# An antibody Fv against a DUF3240 domain-containing protein

An arginine on one of the target's helices stands beside a glutamate, offering a binder opposite charges on long side chains that can also make nonpolar contact. The target is a DUF3240 domain-containing protein from Pseudomonadota, and the binder is an antibody Fv.

Target sequence: MPDVLLTLIMPDDIAQHVEDLLLSRPDLVPGFTVSAAEGHGSVVPLVEDTELVAGHAPRTVIRTVGPETAKREVLALIKREMPNANVFYWLIPIIEAKHI

Starting design: VH: EVQLQQSGPELVKPGASVKISCKASGYTSTSSLMNWVKQSHGKSLEWIGDIFPNSGRTSYNQKFKARATLTVDKSSSTAYMELRSLTSEDSAVYYCVKEVFNRKYGQTDYVWGTGTTVTVSS VL: DIVMTQSPASLAVSLGQRATISCRASKSLELLDVNLLHWYQQKPGQPPKLLIYLASNLASGVPVRFSGSGSGTDFTLNIHPVEEEDVATYYCQHTLEFPLTFGSGTKLEIK

Computed backbone of the complex, before any changes:
């Protein structure tokens, strides 16, 4: 099965819940990295009045690499546990991910 | 090997409460979800809810939400399900169910507890 | 709530033959190219045991004579060849959305 990079983008206030979901399934996500970001535009909509005035918002980005089926099962888990959460994702096929 | 040992049978009166324990032993992820399932008359299976052990976050089947409370004690690796305002329709076997990652084969399994029989009678 | 309909309710099969158990969901269980449907075996006096996860994947330690297929709303569990130890009740379950629901079960007997 081909490996993919799963990238998740979300408002900071739900990030811990998503991280807990990933930690609950180490078989699907043996590891992930978290970074802070500044969101501009509509993929994760600006909702709060302070965000709408500023034109941007703080976001949490989570990245994990592994088999496509495992990452799709993670997305299904997030959807089930947090059906109304403002989480955007994309999958990118990767050539190779290994430890040196 | 992961095992889930549940508390023993309960005989209770209508209107009472019961609190069932489920203790995990063996190699297991402390962060994996604990689910609870009711089995009536050895046949019907109903999902009650789940709990994240690390945060204590819960999700409930709305059918049980007003009467059920799921908790964990991380120090003892023990999960609890309390069910209040019991009726005869609550007489059933109750199971805890935990996801377990098999590192040798890279596969997920679901381990079911030993089951706790609850009998509600006057 | 997603209704899970199993058929038949009971099934008698000769040793060495094929048993086929059907599960139909009231809503597609396919999300993001995975089917969130699982099969369990329950022998009398025992808790259920996972056989198949995500419609077609064999759980750890399950013999290859068990297989799962299907997608969307229609799923099948096959047992071939049927052996004496396969006498049990079989349940399907979905994990697409809350509440998680189970089929009503199919009891397999040897004739």
């Amino acid at each position: 099965m081909p490996d993919v990079l799963l990238t998740l983008i979300m408002p900071d206030d739900i990030a811990q819940h998503v991280e807990d979901l990933l930690l609950s399934r180490p078989d699907l996500v043996p590891g992930f990295t978290v970074s802070a970001a500044e969101g501009h535009g509509s993929v994760v909509p600006l909702v709060e009045d302070t965000e709408l005035v500023a034109g941007h918002a703080p976001r949490t980005v989570i990245r994990t690499v592994g088999p496509e089926t495992a990452k799709r099962e993670v997305l299904a888990l997030i959807k089930r546990e947090m059906p109304n959460a403002n989480v955007f994702y994309w999958l990118i096929p990767i050539i190779e991910a290994k430890h040196i | 090997e992961v095992q889930l040992q549940q508390s023993g049978p309960e005989l209770v009166k209508p209107g009472a409460s019961v609190k069932i324990s489920c203790k995990a032993s063996g190699y297991t992820s402390t962060s994996s979800l604990m689910n609870w399932v009711k089995q009536s008359h050895g046949k019907s299976l109903e999902w009650i809810g789940d709990i994240f052990p690390n945060s204590g976050r819960t999700s409930y089947n709305q059918k049980f939400k007003a009467r059920a409370t799921l908790t964990v004690d991380k120090s003892s690796s023990t999960a609890y399900m309390e069910l209040r305002s019991l009726t005869s329709e609550d007489s059933a076997v109750y199971y805890c169910v935990k996801e377990v990652f098999n590192r040798k084969y890279g596969q997920t399994d679901y381990v079911w507890g030993t089951g706790t029989t609850v009998t509600v009678s006057s | 709530d997603i209704v899970m309909t199993q058929s038949p309710a009971s099934l008698a099969v000769s040793l060495g033959q094929r048993a086929t158990i059907s599960c139909r969901a009231s809503k597609s269980l396919e999300l993001l190219d995975v089917n969130l449907l699982h099969w369990y075996q329950q022998k009398p006096g025992q808790p259920p045991k996972l056989l198949i996860y995500l419609a077609s994947n064999l759980a750890s330690g399950v013999p290859v004579r068990f297989s799962g297929s299907g997608s969307g709303t229609d799923f099948t569990l096959n047992i071939h060849p049927v052996e004496e130890e396969d006498v049990a009740t079989y349940y399907c379950q979905h994990t697409l959305e809350f509440p998680l629901t189970f089929g009503s079960g199919t009891k397999l007997e040897i004739k």

All structures came from modelling, and all effects on binding were predicted from those models rather than measured. Numbering runs sequentially along each chain and follows no antibody scheme. Binder residues carry a VH or VL prefix, and unprefixed residues belong to the target. Each step was made on the parent, the best design up to that point.

## Around R80, E81 and R72

Step 1 combined VH S32H, at a serine that grazed S24, with VL T95W, at a threonine whose backbone hydrogen-bonded to R80. The variant ranked worse, and both substitutions were dropped. The model could not place it reliably. Either larger ring may have crowded the interface.

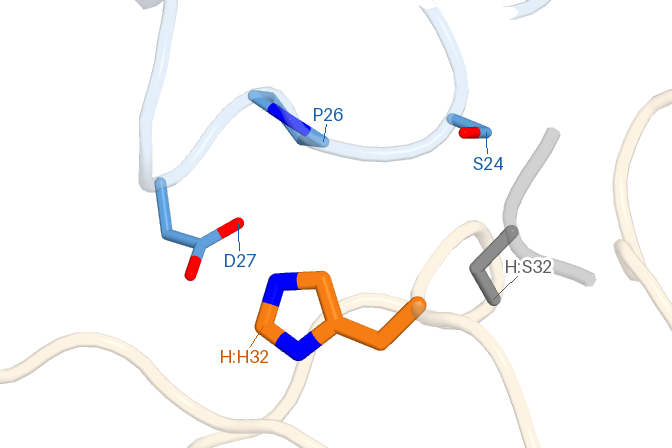
VH S32H near S24, P26 and D27, with the old side chain gray, the new one orange and target residues blue. Dashes in these pictures mark polar contacts in a single prediction; a bond that most other predictions lack is treated as absent in the text.

In step 2, VL D33I replaced an aspartate salt-bridged to R72, and VL F98V replaced a ring resting against R80 and E81. The modelled interaction got weaker, so the parent stayed. No dependable pose emerged, but losing a charge pair or a broad aromatic surface could each explain the result.

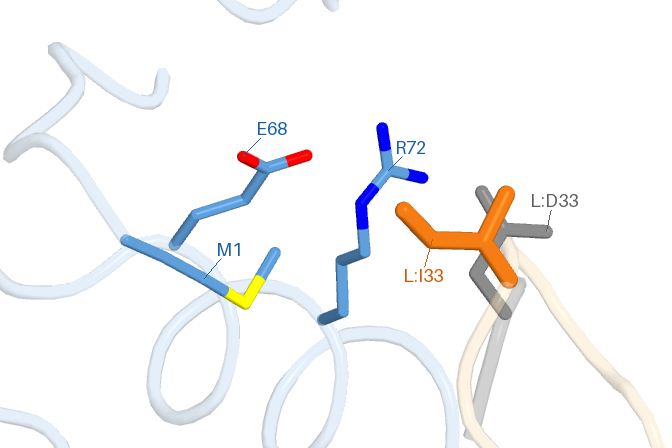
VL D33I with M1, E68 and R72.

Step 3 paired VH S29I, at a serine lightly touching L23 and P26, with VL T95E, at the backbone contact to R80. This was a predicted loss and was discarded. Glutamate might seem a natural partner for R80, but the original bond used the main chain, so the side chain need not have pointed toward the arginine. With the pose uncertain, the cause remained open.

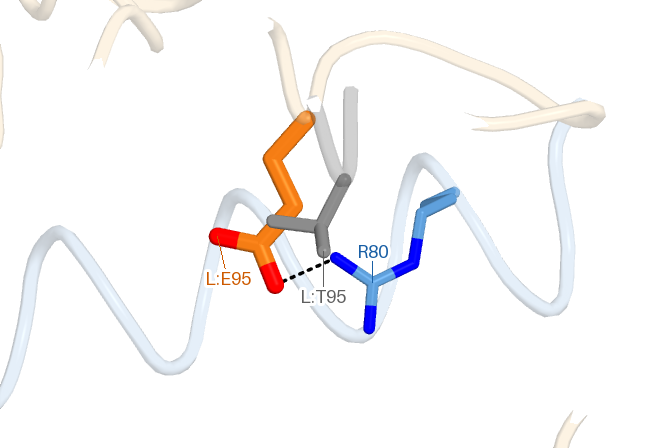
VL T95E beside R80.

Step 4 introduced VH S55R, where serine brushed D20, and VL F98W, enlarging the ring on R80 and E81. The pair was predicted to weaken binding and was not kept. The complex was too uncertain to read, though either bulkier side chain may have fitted poorly.

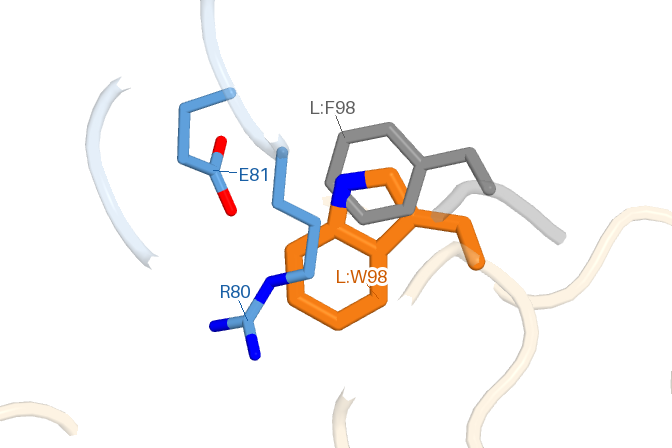
VL F98W beside R80 and E81.

VL F98W returned in step 5 with VH R57N, which shortened an arginine lying against H17. This variant also ranked below the parent and was set aside, again without a trustworthy pose. Appearing in both losses made tryptophan a suspect, although it was never tested alone.

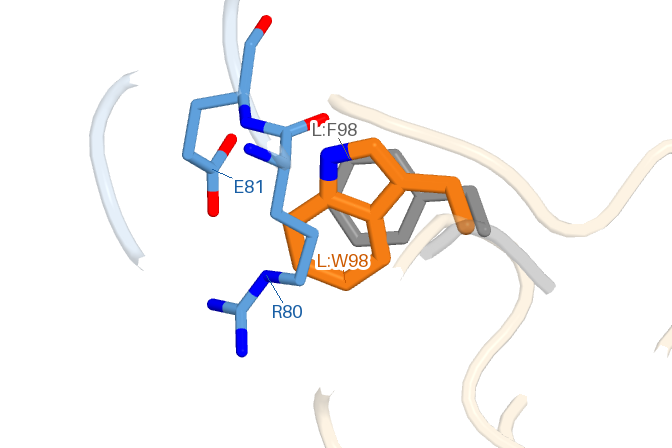
VL F98W with R80 and E81, the variant laid onto the earlier design's pose.

## The D27 loop and the helical face

Step 6 made VH F101Y, at a ring contacting D27, and VL L32V, at a leucine that touched L75 and Y89 and hydrogen-bonded to R72 through its backbone. The modelled interaction got stronger, and this design became the parent.

VH Y101 kept the D27 contact, added a backbone hydrogen bond there, reached L28, P67 and A70, and hydrogen-bonded to T69. VL V32 preserved the leucine's contacts and also settled against R72, while the bond from VL T95 to R80 disappeared. A closer fit may have helped, but neither substitution could be credited separately.

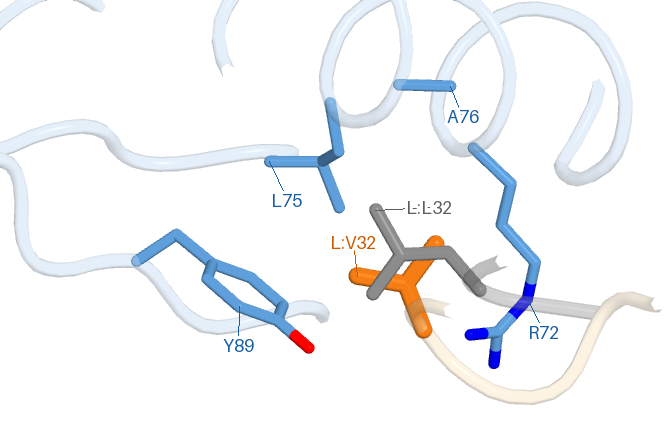
VL L32V among R72, L75, A76 and Y89.

Step 7 tested VL F98A alone, removing the ring from R80 and E81. The predicted loss was large, and phenylalanine was retained. Although no reliable pose resulted, the single substitution tied the loss to this position. A flat ring can cover the hydrocarbon stems of arginine and glutamate, which alanine is probably too short to do.

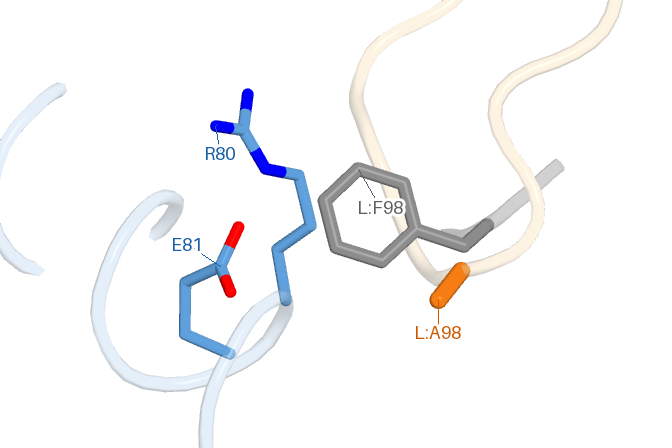
VL F98A beside R80 and E81.

Step 8 combined VH Y101L, at the tyrosine spanning D27, L28, P67, T69 and A70, with VL L96I, at a leucine just reaching R80. Predicted binding was essentially unchanged, and the parent stood. VH L101 touched only D27, VL I96 remained marginal, and the backbone bond from VL T95 to R80 returned. Either that bond compensated, or the tyrosine's extra contacts were worth less than they appeared.

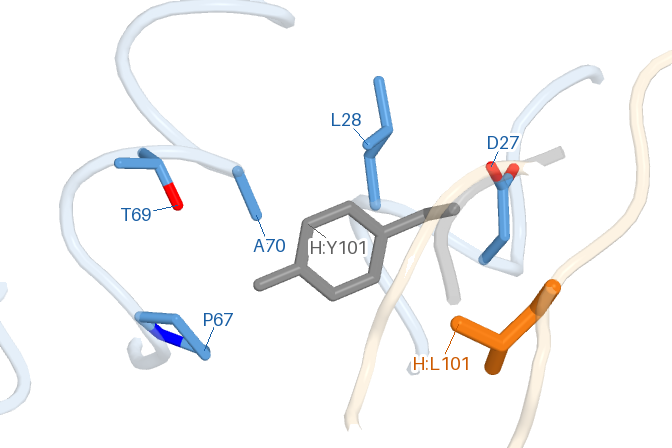
VH Y101L with D27, L28, P67, T69 and A70.

In step 9, VL L54I altered a leucine that by then only skimmed E73, while VL F98P replaced the ring on R80 and E81. The variant ranked far worse and was abandoned. Its placement was unresolved. Proline removes the aromatic surface and constrains the backbone, making it the likelier cause given the alanine result.

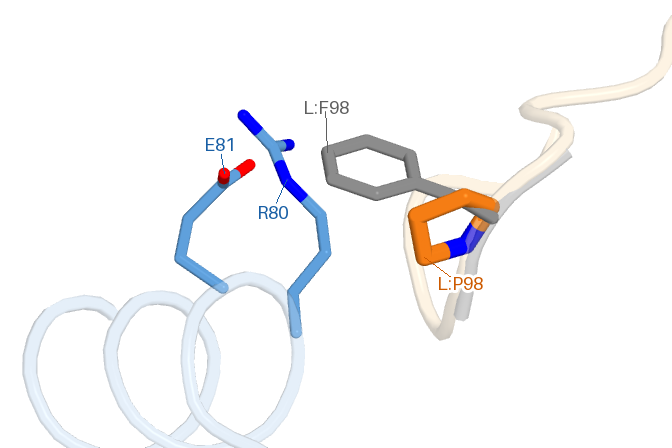
VL F98P beside R80 and E81.

Step 10 brought together VH Y101D, at the tyrosine against D27 and its neighbors, and VL L36F, at a leucine touching A76. Binding was predicted to weaken sharply, so neither was carried forward. There was no credible pose to inspect. Aspartate could have repelled D27, or phenylalanine could have been too large against the helix at A76.

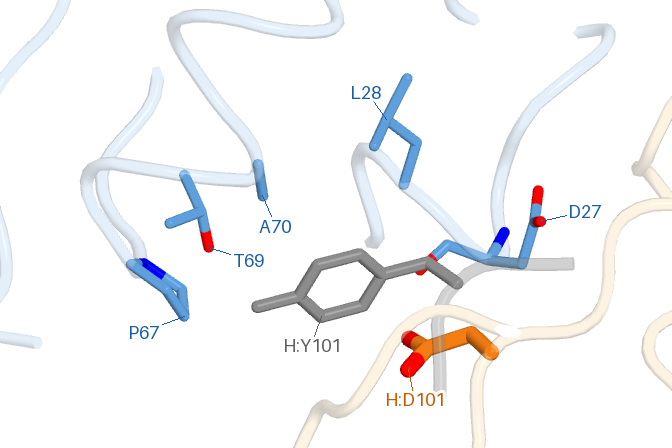
VH Y101D with D27, L28, P67, T69 and A70, the variant laid onto the earlier design's pose.

## Between R25 and the helices

Step 11 made only VL L100Y, at a leucine in faint contact with R80. The modelled interaction got much weaker, and leucine stayed. The model found no convincing arrangement. A residue with little target contact can still support neighboring loops, and tyrosine may have disturbed that support.

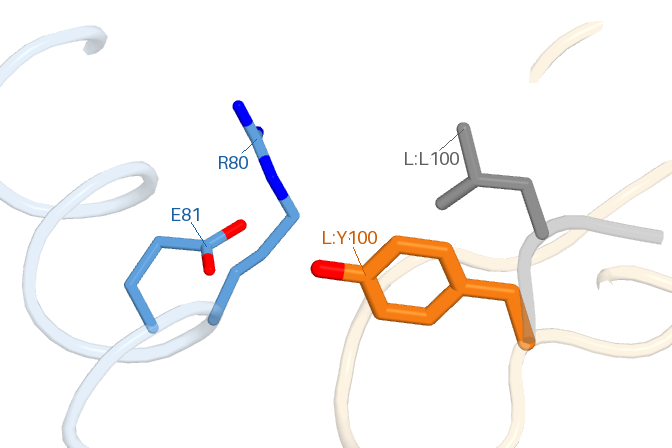
VL L100Y near R80 and E81.

Step 12 joined VH L33F, at a leucine grazing R25 and R80, to VH R57V, at the arginine against H17. A large predicted loss left the parent in place. With no settled pose, crowding by the new ring could not be distinguished from loss of the arginine's reach and charge.

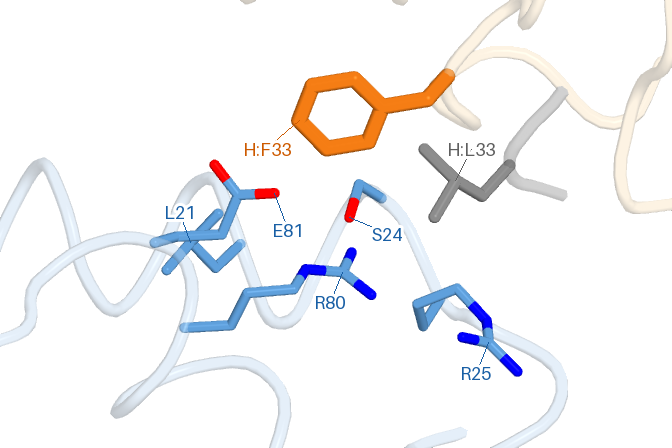
VH L33F among L21, S24, R25, R80 and E81.

Step 13 paired VH N54Y, at an asparagine lightly touching L23, S24 and P26, with VL V34L, at a valine against R72. Together they were predicted to strengthen binding, and both entered the parent.

VH Y54 lay against L23, and VL L34 reached E73 as well as R72. Elsewhere, VH E99 gained a salt bridge to R80 and VH T108 a hydrogen bond to R25. The larger side chains may have filled space at the edges and shifted the fit, though their shares were not separable.

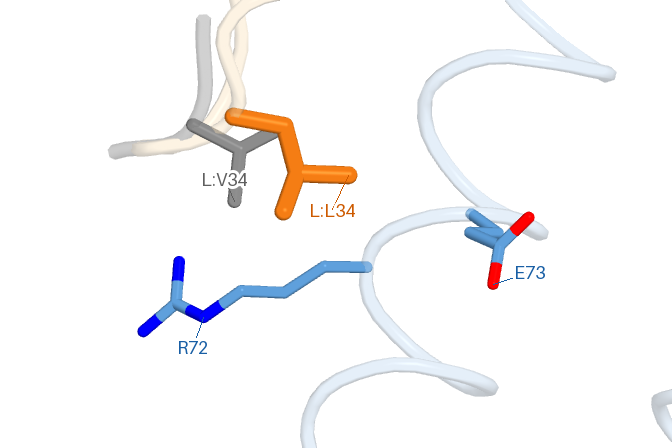
VL V34L beside R72 and E73.

## Along S24, R25 and D27

Step 14 combined VH R57I, at the H17 contact, with VH Y101R, at a tyrosine now touching only D27. The design ranked far below the parent and was dropped.

VH I57 scarcely reached H17, and VH R101 contacted D27 without forming a salt bridge. VH E99 lost its bridge to R80 and came near the like-charged E73. The hydrogen bonds from VH T108 to R25 and VL Y53 to E73 also vanished. Disruption of this polar network probably explained the loss, whichever substitution caused it.

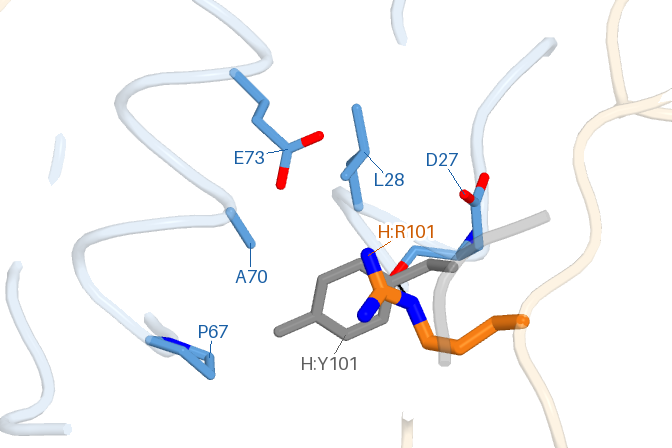
VH Y101R with D27, L28, P67, A70 and E73.

Step 15 made VH S32G alone, at the serine that grazed S24. It brought a large predicted gain and was kept.

The backbone of VH G32 hydrogen-bonded to D27. VH F52 gained contact with R25, VH S55 hydrogen-bonded to S24, and VH R57 formed a salt bridge with E81, although VH T108 lost its bond to R25. Glycine's small size and flexibility probably let the loop sit closer, consistent with the earlier loss in the pair containing VH S32H.

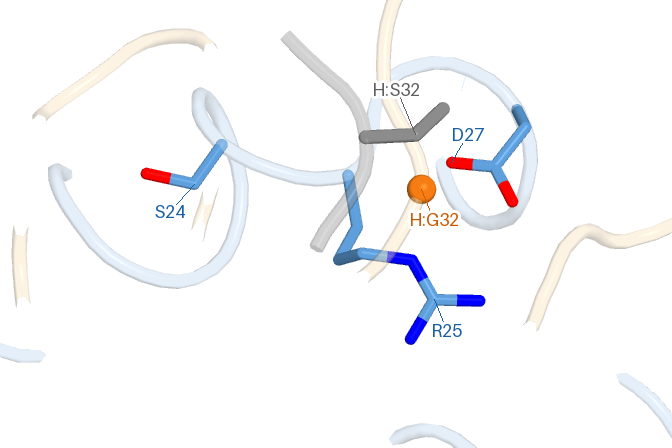
VH S32G near S24, R25 and D27.

## The whole interface

The best design overall came from step 15 and carried VH S32G, VH N54Y, VH F101Y, VL L32V and VL V34L. It ranked far better than the start, and its interface was modelled with confidence.

Final design: VH: EVQLQQSGPELVKPGASVKISCKASGYTSTSGLMNWVKQSHGKSLEWIGDIFPYSGRTSYNQKFKARATLTVDKSSSTAYMELRSLTSEDSAVYYCVKEVYNRKYGQTDYVWGTGTTVTVSS VL: DIVMTQSPASLAVSLGQRATISCRASKSLELVDLNLLHWYQQKPGQPPKLLIYLASNLASGVPVRFSGSGSGTDFTLNIHPVEEEDVATYYCQHTLEFPLTFGSGTKLEIK

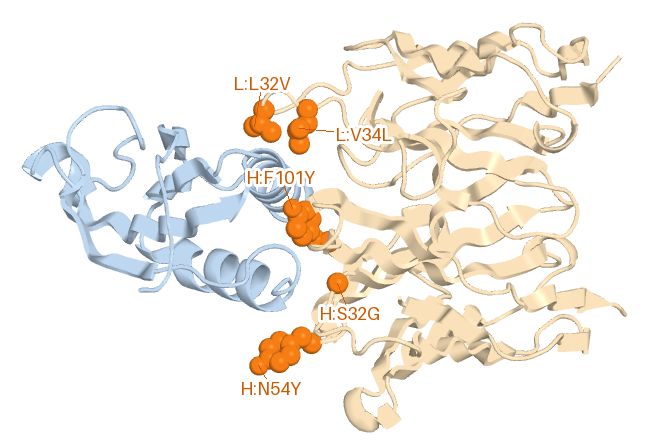
The final complex, with the target pale blue, the binder pale orange and side chains that differ from the start as orange spheres.

The predictions favored phenylalanine at VL 98 against R80 and E81, glycine at VH 32 beside D27, and leucine over tyrosine at VL 100. These preferences had the clearest support, since each rested on a single substitution.

The best model also paired complementary charges: VH E99 with R25 and R80, VH R57 with E81, and VL D33 with R72. Aliphatic side chains at VL 31, 32, 34 and 36 covered the helix from R72 to K79, while aromatic VH F52 spanned L21, S24, R25, L77 and E81. An uncharged, largely nonpolar residue suited VH 101 beside D27.

The predictions argued against replacing the VL F98 ring. More tentatively, because the evidence came from paired substitutions, they disfavored charge at VH 101, removal of the charges at VH 57 or VL 33, and bulky rings at VH 32, VH 33, VL 36 or VL 95.